# Designing a minibinder for signal peptidase I

The target is signal peptidase I from Micrococcales, or possibly one domain of it. Enzymes of this family cleave signal peptides from exported proteins.

Target sequence: MTVGDEATVLWLTRVEGRSMEPTLHPGLLVPTRALGPRAALRRGDVVVAEPRGLGRRVVKRVVGLPGERLTFDGGRVAVDGAALDEPYATASTYRGELLVPAGAFVLLGDNRDASEDARSWPSPFVARAEIVGRLLGRRRRRAAPPSDVSAVGGAARPR

Starting binder, 83 residues: MYTYKVEVYKRGEKEPIYTSTISAEDPEEAFEKLVFEAQDLFLKYVDSALLDGTFAREDGIEIKLIAPNGEIKLIVVIRRISQ

Computed backbone of the complex, before any changes:
């Protein structure tokens, strides 16, 4: 590989546990792209992370981006006050608020009440350097555009 | 959308152990679809260890699936089929 060739390092991630159901079932092998230090992350990416202090790798979805305020209201997530459309997520009873630091991310499992993630981890925020790969697969992504509310449709008007 | 011929080889084998034809937008998507359609094949030769791959270009690639000890387990060849 050379610098100018968009070199790609891939591996196969075996999904363990049920935290990403129904999007990903335990035992599934998913091609995963290694993320270099400059690779961008988008809301809705499914990633492999090694959160400091957790002592293990996890597979979760990027829901919170640096600098965002997340509010959780019984299965609904709002980003900076705007509802996030999450068709991949299961129902949840969790309520709370997280202020995402600069350079950090909030990761959640799609199987919300069966997932140990930012809502229950001792340190809820994951630094960019701790996110090591992005799972491939168009079907696991949904119209959860970066920083936008898609639930109202059409014009981007404040409510 | 293109048609890709995919071939999977064991290290040192002359004949592929798996072949398929896959519709995809690019070779990376073809690899993704290959892994999903042939889960049992990859599970047979791949444990939960991290494997590296190499993509050469969008119209054709070779991927070496390598165990952490440096042993090549499989070689995947993906080529766009010309008319």
């Amino acid at each position: 590989m050379t610098v100018g060739d968009e070199a790609t390092v891939l591996w196969l991630t075996r999904v363990e546990g049920r935290s990403m159901e129904p999007t990903l079932h335990p035992g599934l092998l998913v091609p995963t792209r290694a993320l270099g230090p400059r690779a961008a992350l988008r809301r809705g990416d499914v990633v492999v992370a090694e959160p400091r202090g957790l002592g293990r790798r996890v597979v979760k979805r990027v829901v919170g981006l640096p600098g965002e305020r997340l509010t959780f209201d019984g299965g609904r997530v709002a980003v900076d006050g705007a509802a996030l459309d999450e068709p991949y997520a299961t129902a949840s009873t969790y309520r709370g608020e997280l202020l995402v630091p600069a350079g950090a991310f909030v990761l959640l499992g799609d199987n919300r009440d069966a997932s140990e993630d930012a809502r229950s981890w001792p340190s809820p925020f994951v630094a960019r350097a701790e996110i090591v790969g992005r799972l491939l697969g168009r079907r696991r992504r949904r119209a959860a555009p970066p920083s936008d509310v898609s639930a109202v449709g059409g014009a981007a008007r404040p409510r | 959308m293109y048609t890709y011929k995919v071939e999977v080889y064991k290290r040192g084998e002359k004949e592929p152990i798996y072949t398929s034809t896959i519709s995809a937008e690019d070779p990376e998507e073809a690899f993704e679809k290959l892994v999903f359609e042939a889960q049992d094949l990859f599970l047979k030769y791949v444990d939960s260890a991290l494997l590296d791959g190499t993509f050469a270009r969008e119209d054709g690639i070779e991927i070496k699936l390598i165990a952490p000890n440096g042993e090549i387990k499989l070689i995947v060849v993906i080529r766009r089929i010309s008319q």

The site is built around the target's strand residues L10 to L12, R14, G27 to P31 and R33, with loop residues such as L136 to R138 nearby. The binder covers it with helices 1 and 2 and the loop leading into strand 3. All structures and binding effects here come from modeling and have not been tested experimentally.

Each mutant is made from, and compared with, the best design so far, which we call the template.

## D52F and F55L

With D52F and F55L, the binder is predicted to perform much like the template. In the binder's loop, D52 only grazes target L10, whereas F52 forms a backbone hydrogen bond with it. On strand 3, F55 rests against target T8 and L10, but L55 finds no steady partner. Gain and loss may cancel, and the template stands.

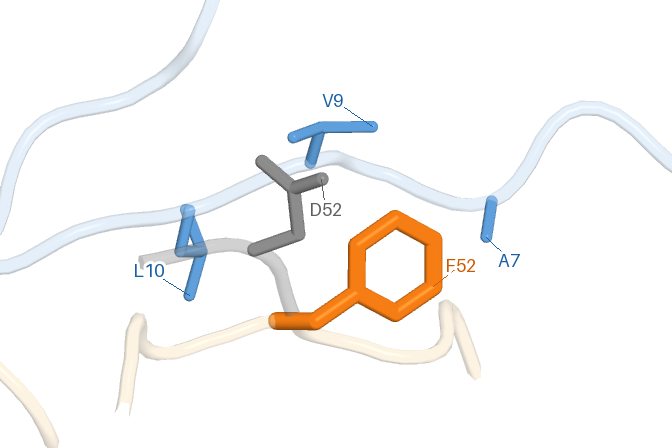
D52F near target A7, V9 and L10, with the old side chain gray, the new one orange and target residues blue. Each close-up shows one of several predicted models, with close polar atoms joined by dashes; only those that persist from model to model count as bonds in the text.

## A49S and L51P

The predicted effect of A49S and L51P on binding is positive. Both lie in the binder's loop. A49 hardly reaches target L12, but S49 hydrogen-bonds to its backbone, while P51 packs against target W11 as the leucine did. Proline restricts the backbone and may hold the loop in register, though we cannot divide the credit. Both mutations enter the template.

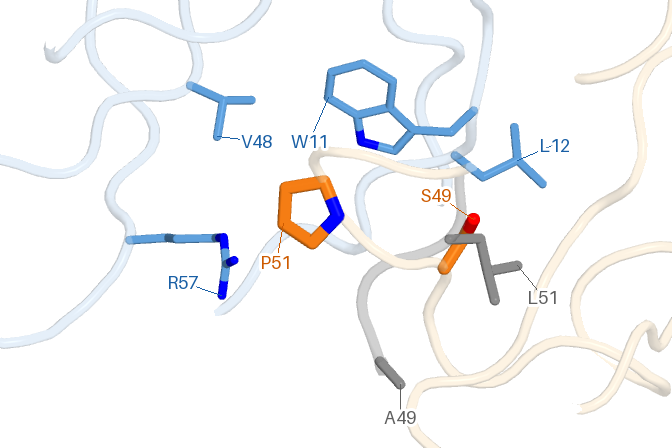
A49S and L51P near target W11, L12 and R57, with the old binder laid onto the new pose.

## E32L

The E32L mutant is expected to be better able to bind the target. On binder helix 1, E32 lies against target P31, L136 and G137 and hydrogen-bonds to the backbone of G137 and R138. Leucine keeps the packing and gives up those bonds. Burying a carboxylate means stripping away its water, so this greasy patch probably prefers a nonpolar partner. E32L is carried forward.

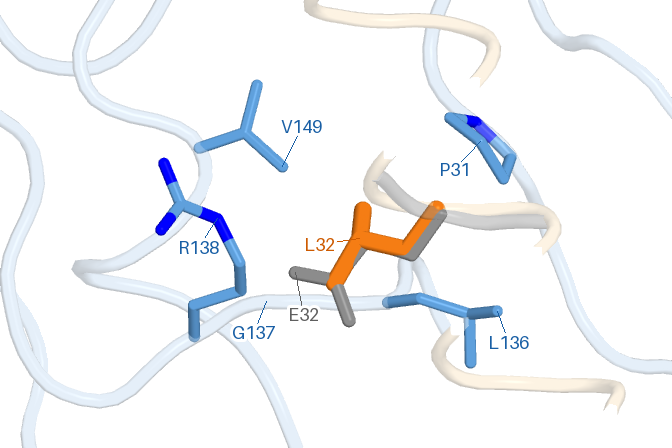
E32L near target P31, L136, G137 and R138, with the old binder laid onto the new pose.

## E28L and P51E

The binder with E28L and P51E should bind far less avidly than the template. On helix 1, leucine at position 28 still packs against target L10 and L136 and reaches M1, but the salt bridge to R33 is gone. In the loop, E51 only brushes target W11, where proline packed. The pose shifts, and binder S49 loses its hydrogen bonding to target L12. Either mutation could be responsible, and neither is kept.

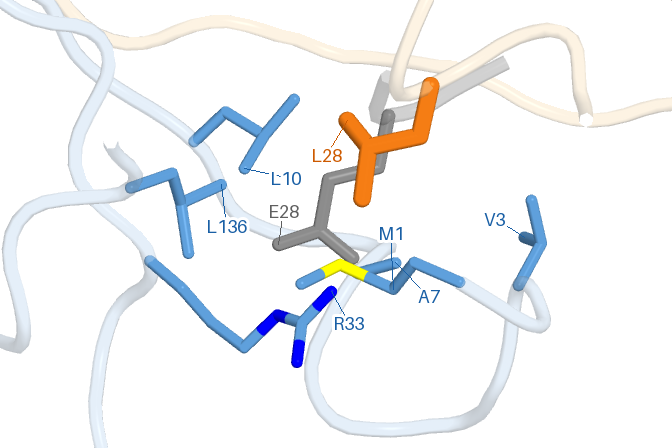
E28L near target M1, L10, R33 and L136.

## D52N

Against this target, D52N makes for an essentially unchanged binder in the predictions. Aspartate and asparagine at this loop position both skim target V9 and L10. With so little contact, the charge seems to matter little. The template keeps D52.

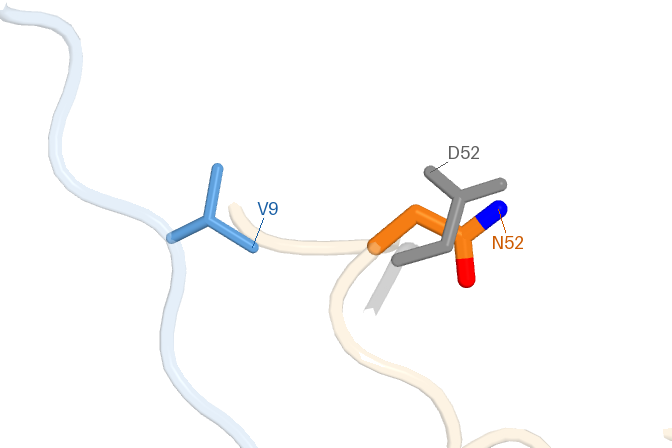
D52N beside target V9.

## S48E and L50I

For the mutant carrying S48E and L50I, predicted affinity rises above the template's. Binder S48 makes only glancing contact with target L12 and R14, whereas the longer, negatively charged E48 forms a salt bridge with target R57. Its loop neighbor at position 50 stays at the fringe of target W11 with either side chain. The salt bridge is the likelier cause, although it is not tested alone. Both mutations join the template.

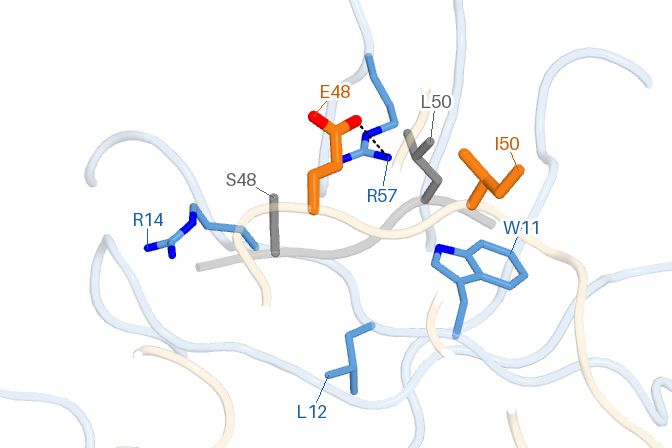
S48E and L50I near target W11, L12, R14 and R57.

## F31L

With F31L, the binder is predicted to underperform the template. From helix 1, the F31 ring spans target L10, L12 and P31, but leucine holds only P31. Binder T54 and I61 pick up packing against target L10, apparently without making up the loss. This hydrophobic surface seems to need the breadth of the ring, so F31 stays.

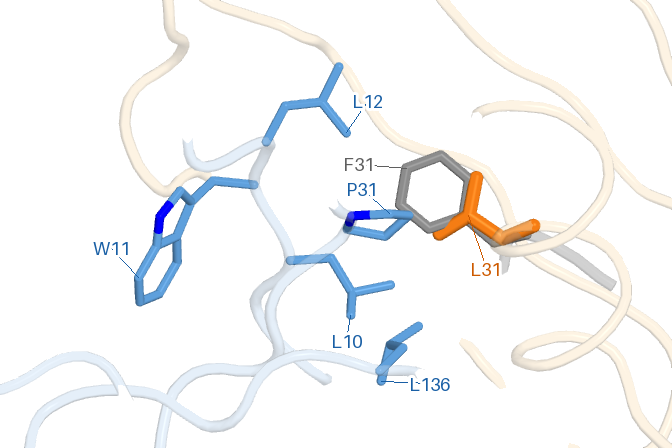
F31L near target L10, W11, L12, P31 and L136.

## D52N and F55K

The computed effect of D52N and F55K on binding is about neutral. Binder N52 now forms a backbone hydrogen bond with target L10. By this stage F55 has no steady target contact, and lysine makes none either. The pose shifts: binder T54 gains hydrogen bonds to target T8, while binder E28 loses its packing against target L10 and L136. The trade appears even, and the template is retained.

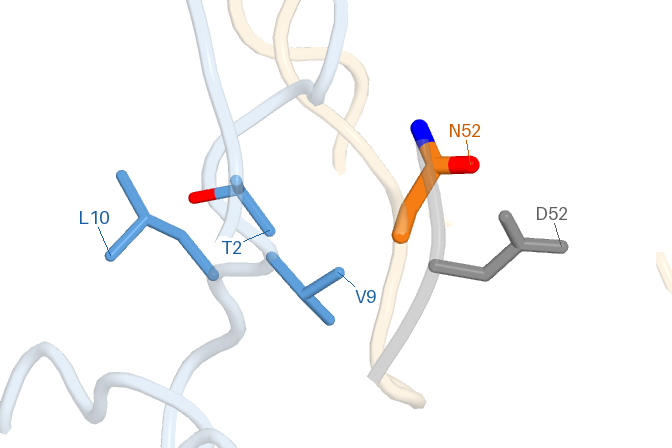
D52N near target T2, V9 and L10.

## D52N and G53P

The D52N and G53P mutant is expected to bind about as well as the template. Binder N52 again bonds to the backbone of target L10, and P53 packs against target V9, where glycine had no steady contact. As before, binder T54 gains bonds to target T8 while E28 and F36 on helix 1 lose some packing. New contacts need not add up to a gain, and neither mutation is adopted.

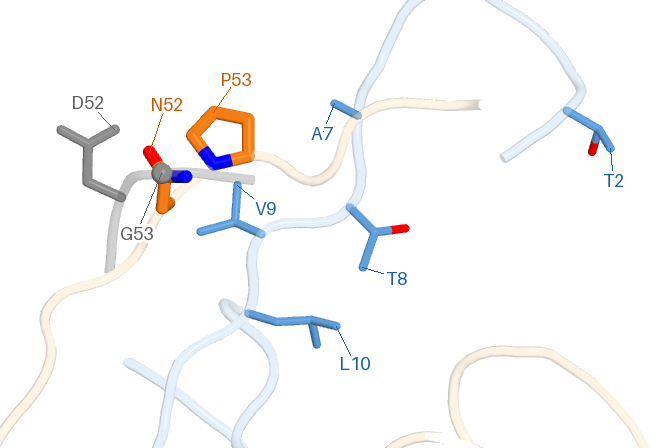
D52N and G53P near target T8, V9 and L10.

## D47S and T54S

The binder with D47S and T54S should bind less avidly than the template. In its loop, D47 holds target R14 through a salt bridge and a backbone hydrogen bond, both lost with serine. On strand 3, S54 keeps the hydrogen bond to the backbone of target L10 but, lacking threonine's methyl group, no longer packs against T8 and V9. Either loss could explain the decline, and both mutations are dropped.

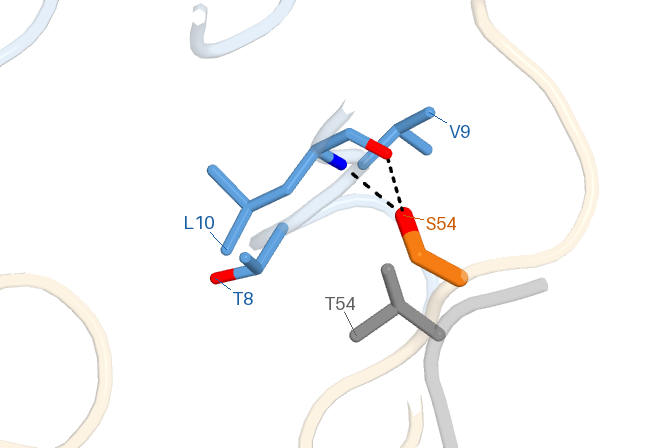
T54S near target T8, V9 and L10.

## I63M

Against this target, I63M makes for a worse binder in the model. Both side chains pack against target L10 from binder strand 4, so the contacts do not explain the result. Perhaps the branched isoleucine supports the strand better than flexible methionine. I63 stays.

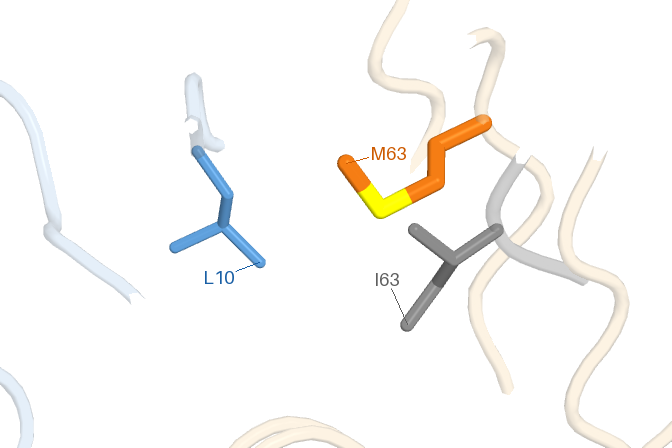
I63M beside target L10.

## L32E and D52N

For the mutant carrying L32E and D52N, predicted affinity falls below the template's. Binder E32 regains its hydrogen bonds to the backbone of target G137 and R138, with the same packing partners as leucine. Binder N52 has no steady contact. Since D52N alone is neutral and E32L alone is favorable, the returning glutamate is the probable cause. The template is unchanged.

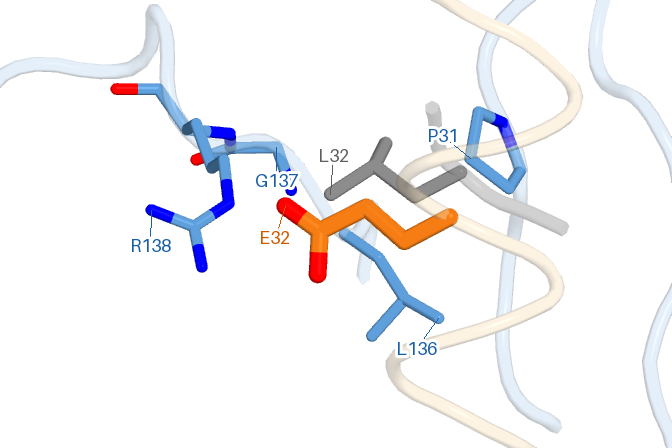
L32E near target P31, L136, G137 and R138.

## L43K

With L43K, the binder is predicted to perform about like the template. On helix 2, both side chains pack against target L29. Lysine's hydrocarbon stem can plausibly stand in for leucine while its charged tip stays in water. The template keeps L43.

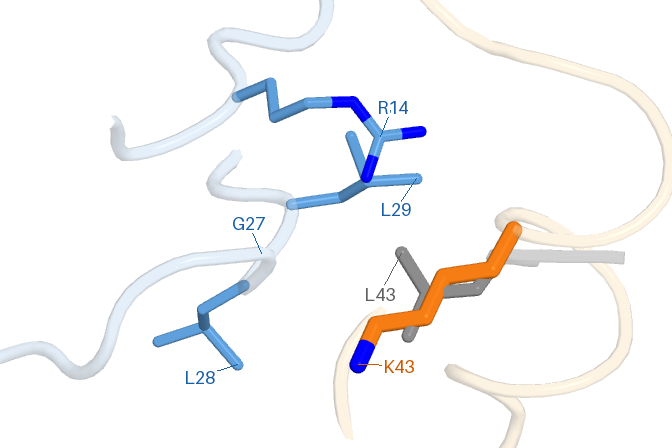
L43K near target R14, G27, L28 and L29.

## S49L

The predicted effect of S49L on binding is strongly negative. Binder S49 hydrogen-bonds to the backbone of target L12. Leucine packs against L12 and bonds to it backbone to backbone, but it has no hydroxyl to offer. Despite the added packing, this loop position appears to favor a small side chain that can form a hydrogen bond. S49 stays.

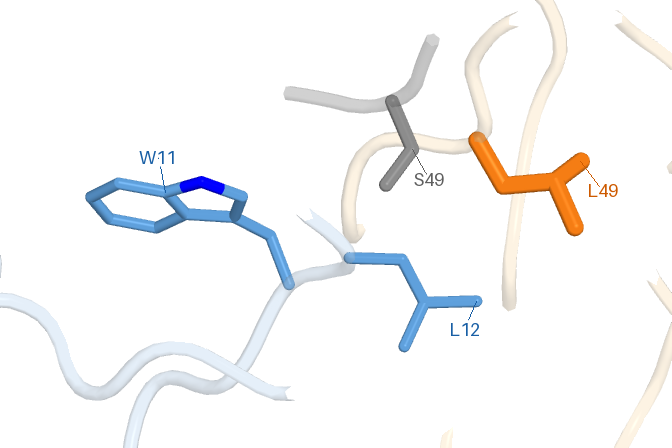
S49L beside target W11 and L12.

## E28L and F36V

The E28L and F36V mutant is expected to be much less able to bind. Binder L28 loses the salt bridge to target R33 and the packing against L136, keeping only L10. Farther along helix 1, F36 covers target V30 and P31, which the short valine fails to hold. The pose shifts, and binder Q39 stops packing against target L28. Both mutations may contribute, and neither is kept.

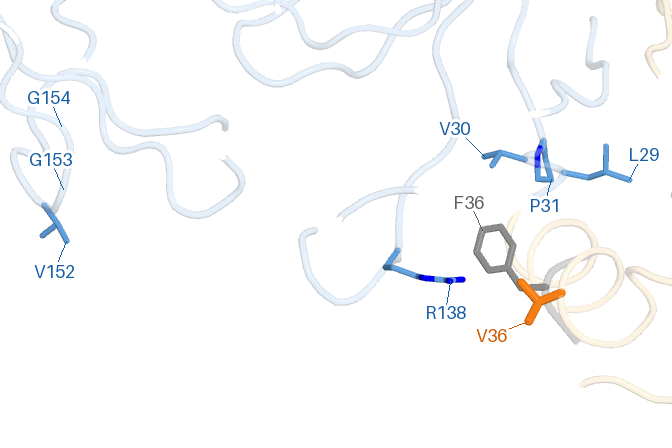
F36V near target L29, V30, P31 and R138.

## E37A and I61L

The binder with E37A and I61L should bind about as avidly as the template. Position 37 on helix 1 makes no steady target contact in either form, and position 61 on strand 4 only grazes target L10. Binder I63 loses its packing against that residue, at no evident cost. Both mutated positions seem peripheral, and the template stands.

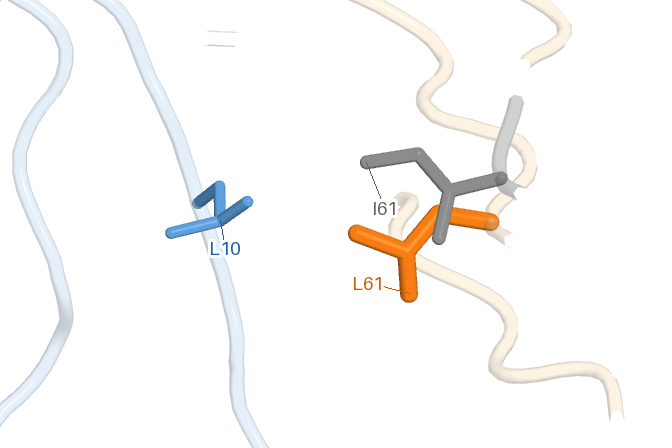
I61L beside target L10.

## E28L and F42L

Against this target, E28L and F42L make for a far worse predicted binder. Binder L28 packs against target L10, R33 and L136 but cannot pair with the arginine's charge. On helix 2, F42 packs against target L12, which L42 only skims. Every mutant containing E28L fares much worse, which points to the salt bridge, although each also carries another potentially harmful mutation. Both changes are discarded.

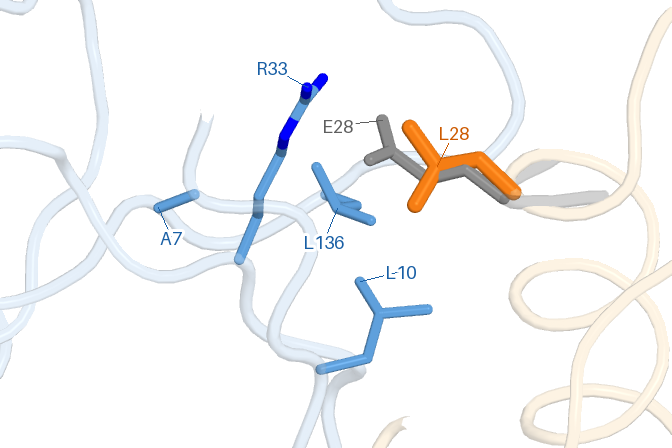
E28L near target A7, L10, R33 and L136.

## F42Y and S49D

For the mutant carrying F42Y and S49D, predicted affinity falls far below the template's. The model finds no reliable pose, so we cannot read new contacts. In the template, binder F42 packs against target L12 and S49 bonds to its backbone. A hydroxyl on the ring may be hard to bury, and aspartate cannot donate a hydrogen bond as serine does, but these remain guesses. Neither mutation is kept.

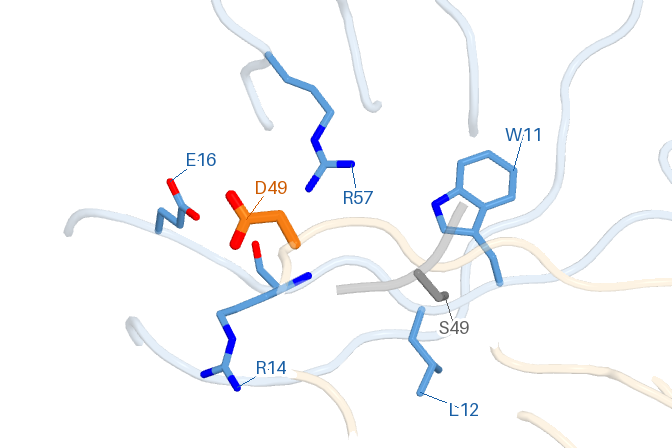
S49D near target W11, L12, R14 and R57, with the mutant laid onto the earlier design's pose.

## The resulting design

The best design carries E32L, S48E, A49S, L50I and L51P. It is predicted to bind far better than the starting binder, and its interface is modeled with confidence.

Final sequence: MYTYKVEVYKRGEKEPIYTSTISAEDPEEAFLKLVFEAQDLFLKYVDESIPDGTFAREDGIEIKLIAPNGEIKLIVVIRRISQ

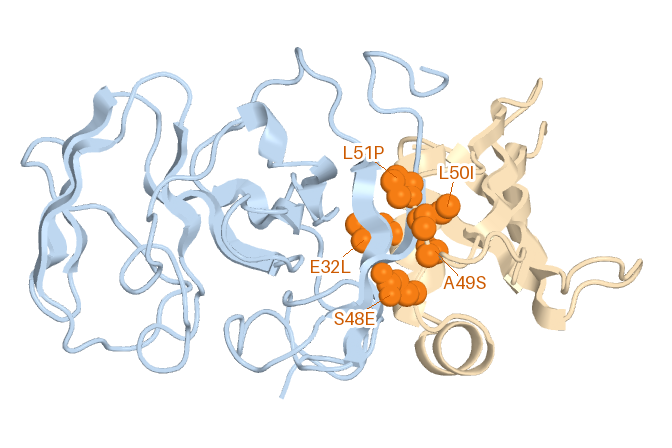
The final complex, with the target pale blue, the binder pale orange and side chains that differ from the start as orange spheres.

## What this target wants

The predictions favor a hydrophobic center. Binder F31 spans target L10, L12 and P31, while L32 covers P31, L136 and G137. Binder V35, F36, F42, P51 and I63 extend the packing. The evidence is direct at positions 31, 32 and 63, whereas support for the rings at 36 and 42 and the proline at 51 comes from double mutants.

Around this center, the predictions favor acids facing the target's arginines: binder E28 with R33, D47 with R14 and E48 with R57, though none is tested in isolation. Binder Q39, S49 and T54 hydrogen-bond to the target's backbone at L29, L12 and L10, respectively.

Binder positions 37, 43, 52, 53, 55 and 61 tolerate the substitutions tried. The models argue against shrinking the aromatic side chains at the center, placing glutamate at 32, methionine at 63 or a bulky nonpolar residue at 49, and removing the acids that meet the arginines.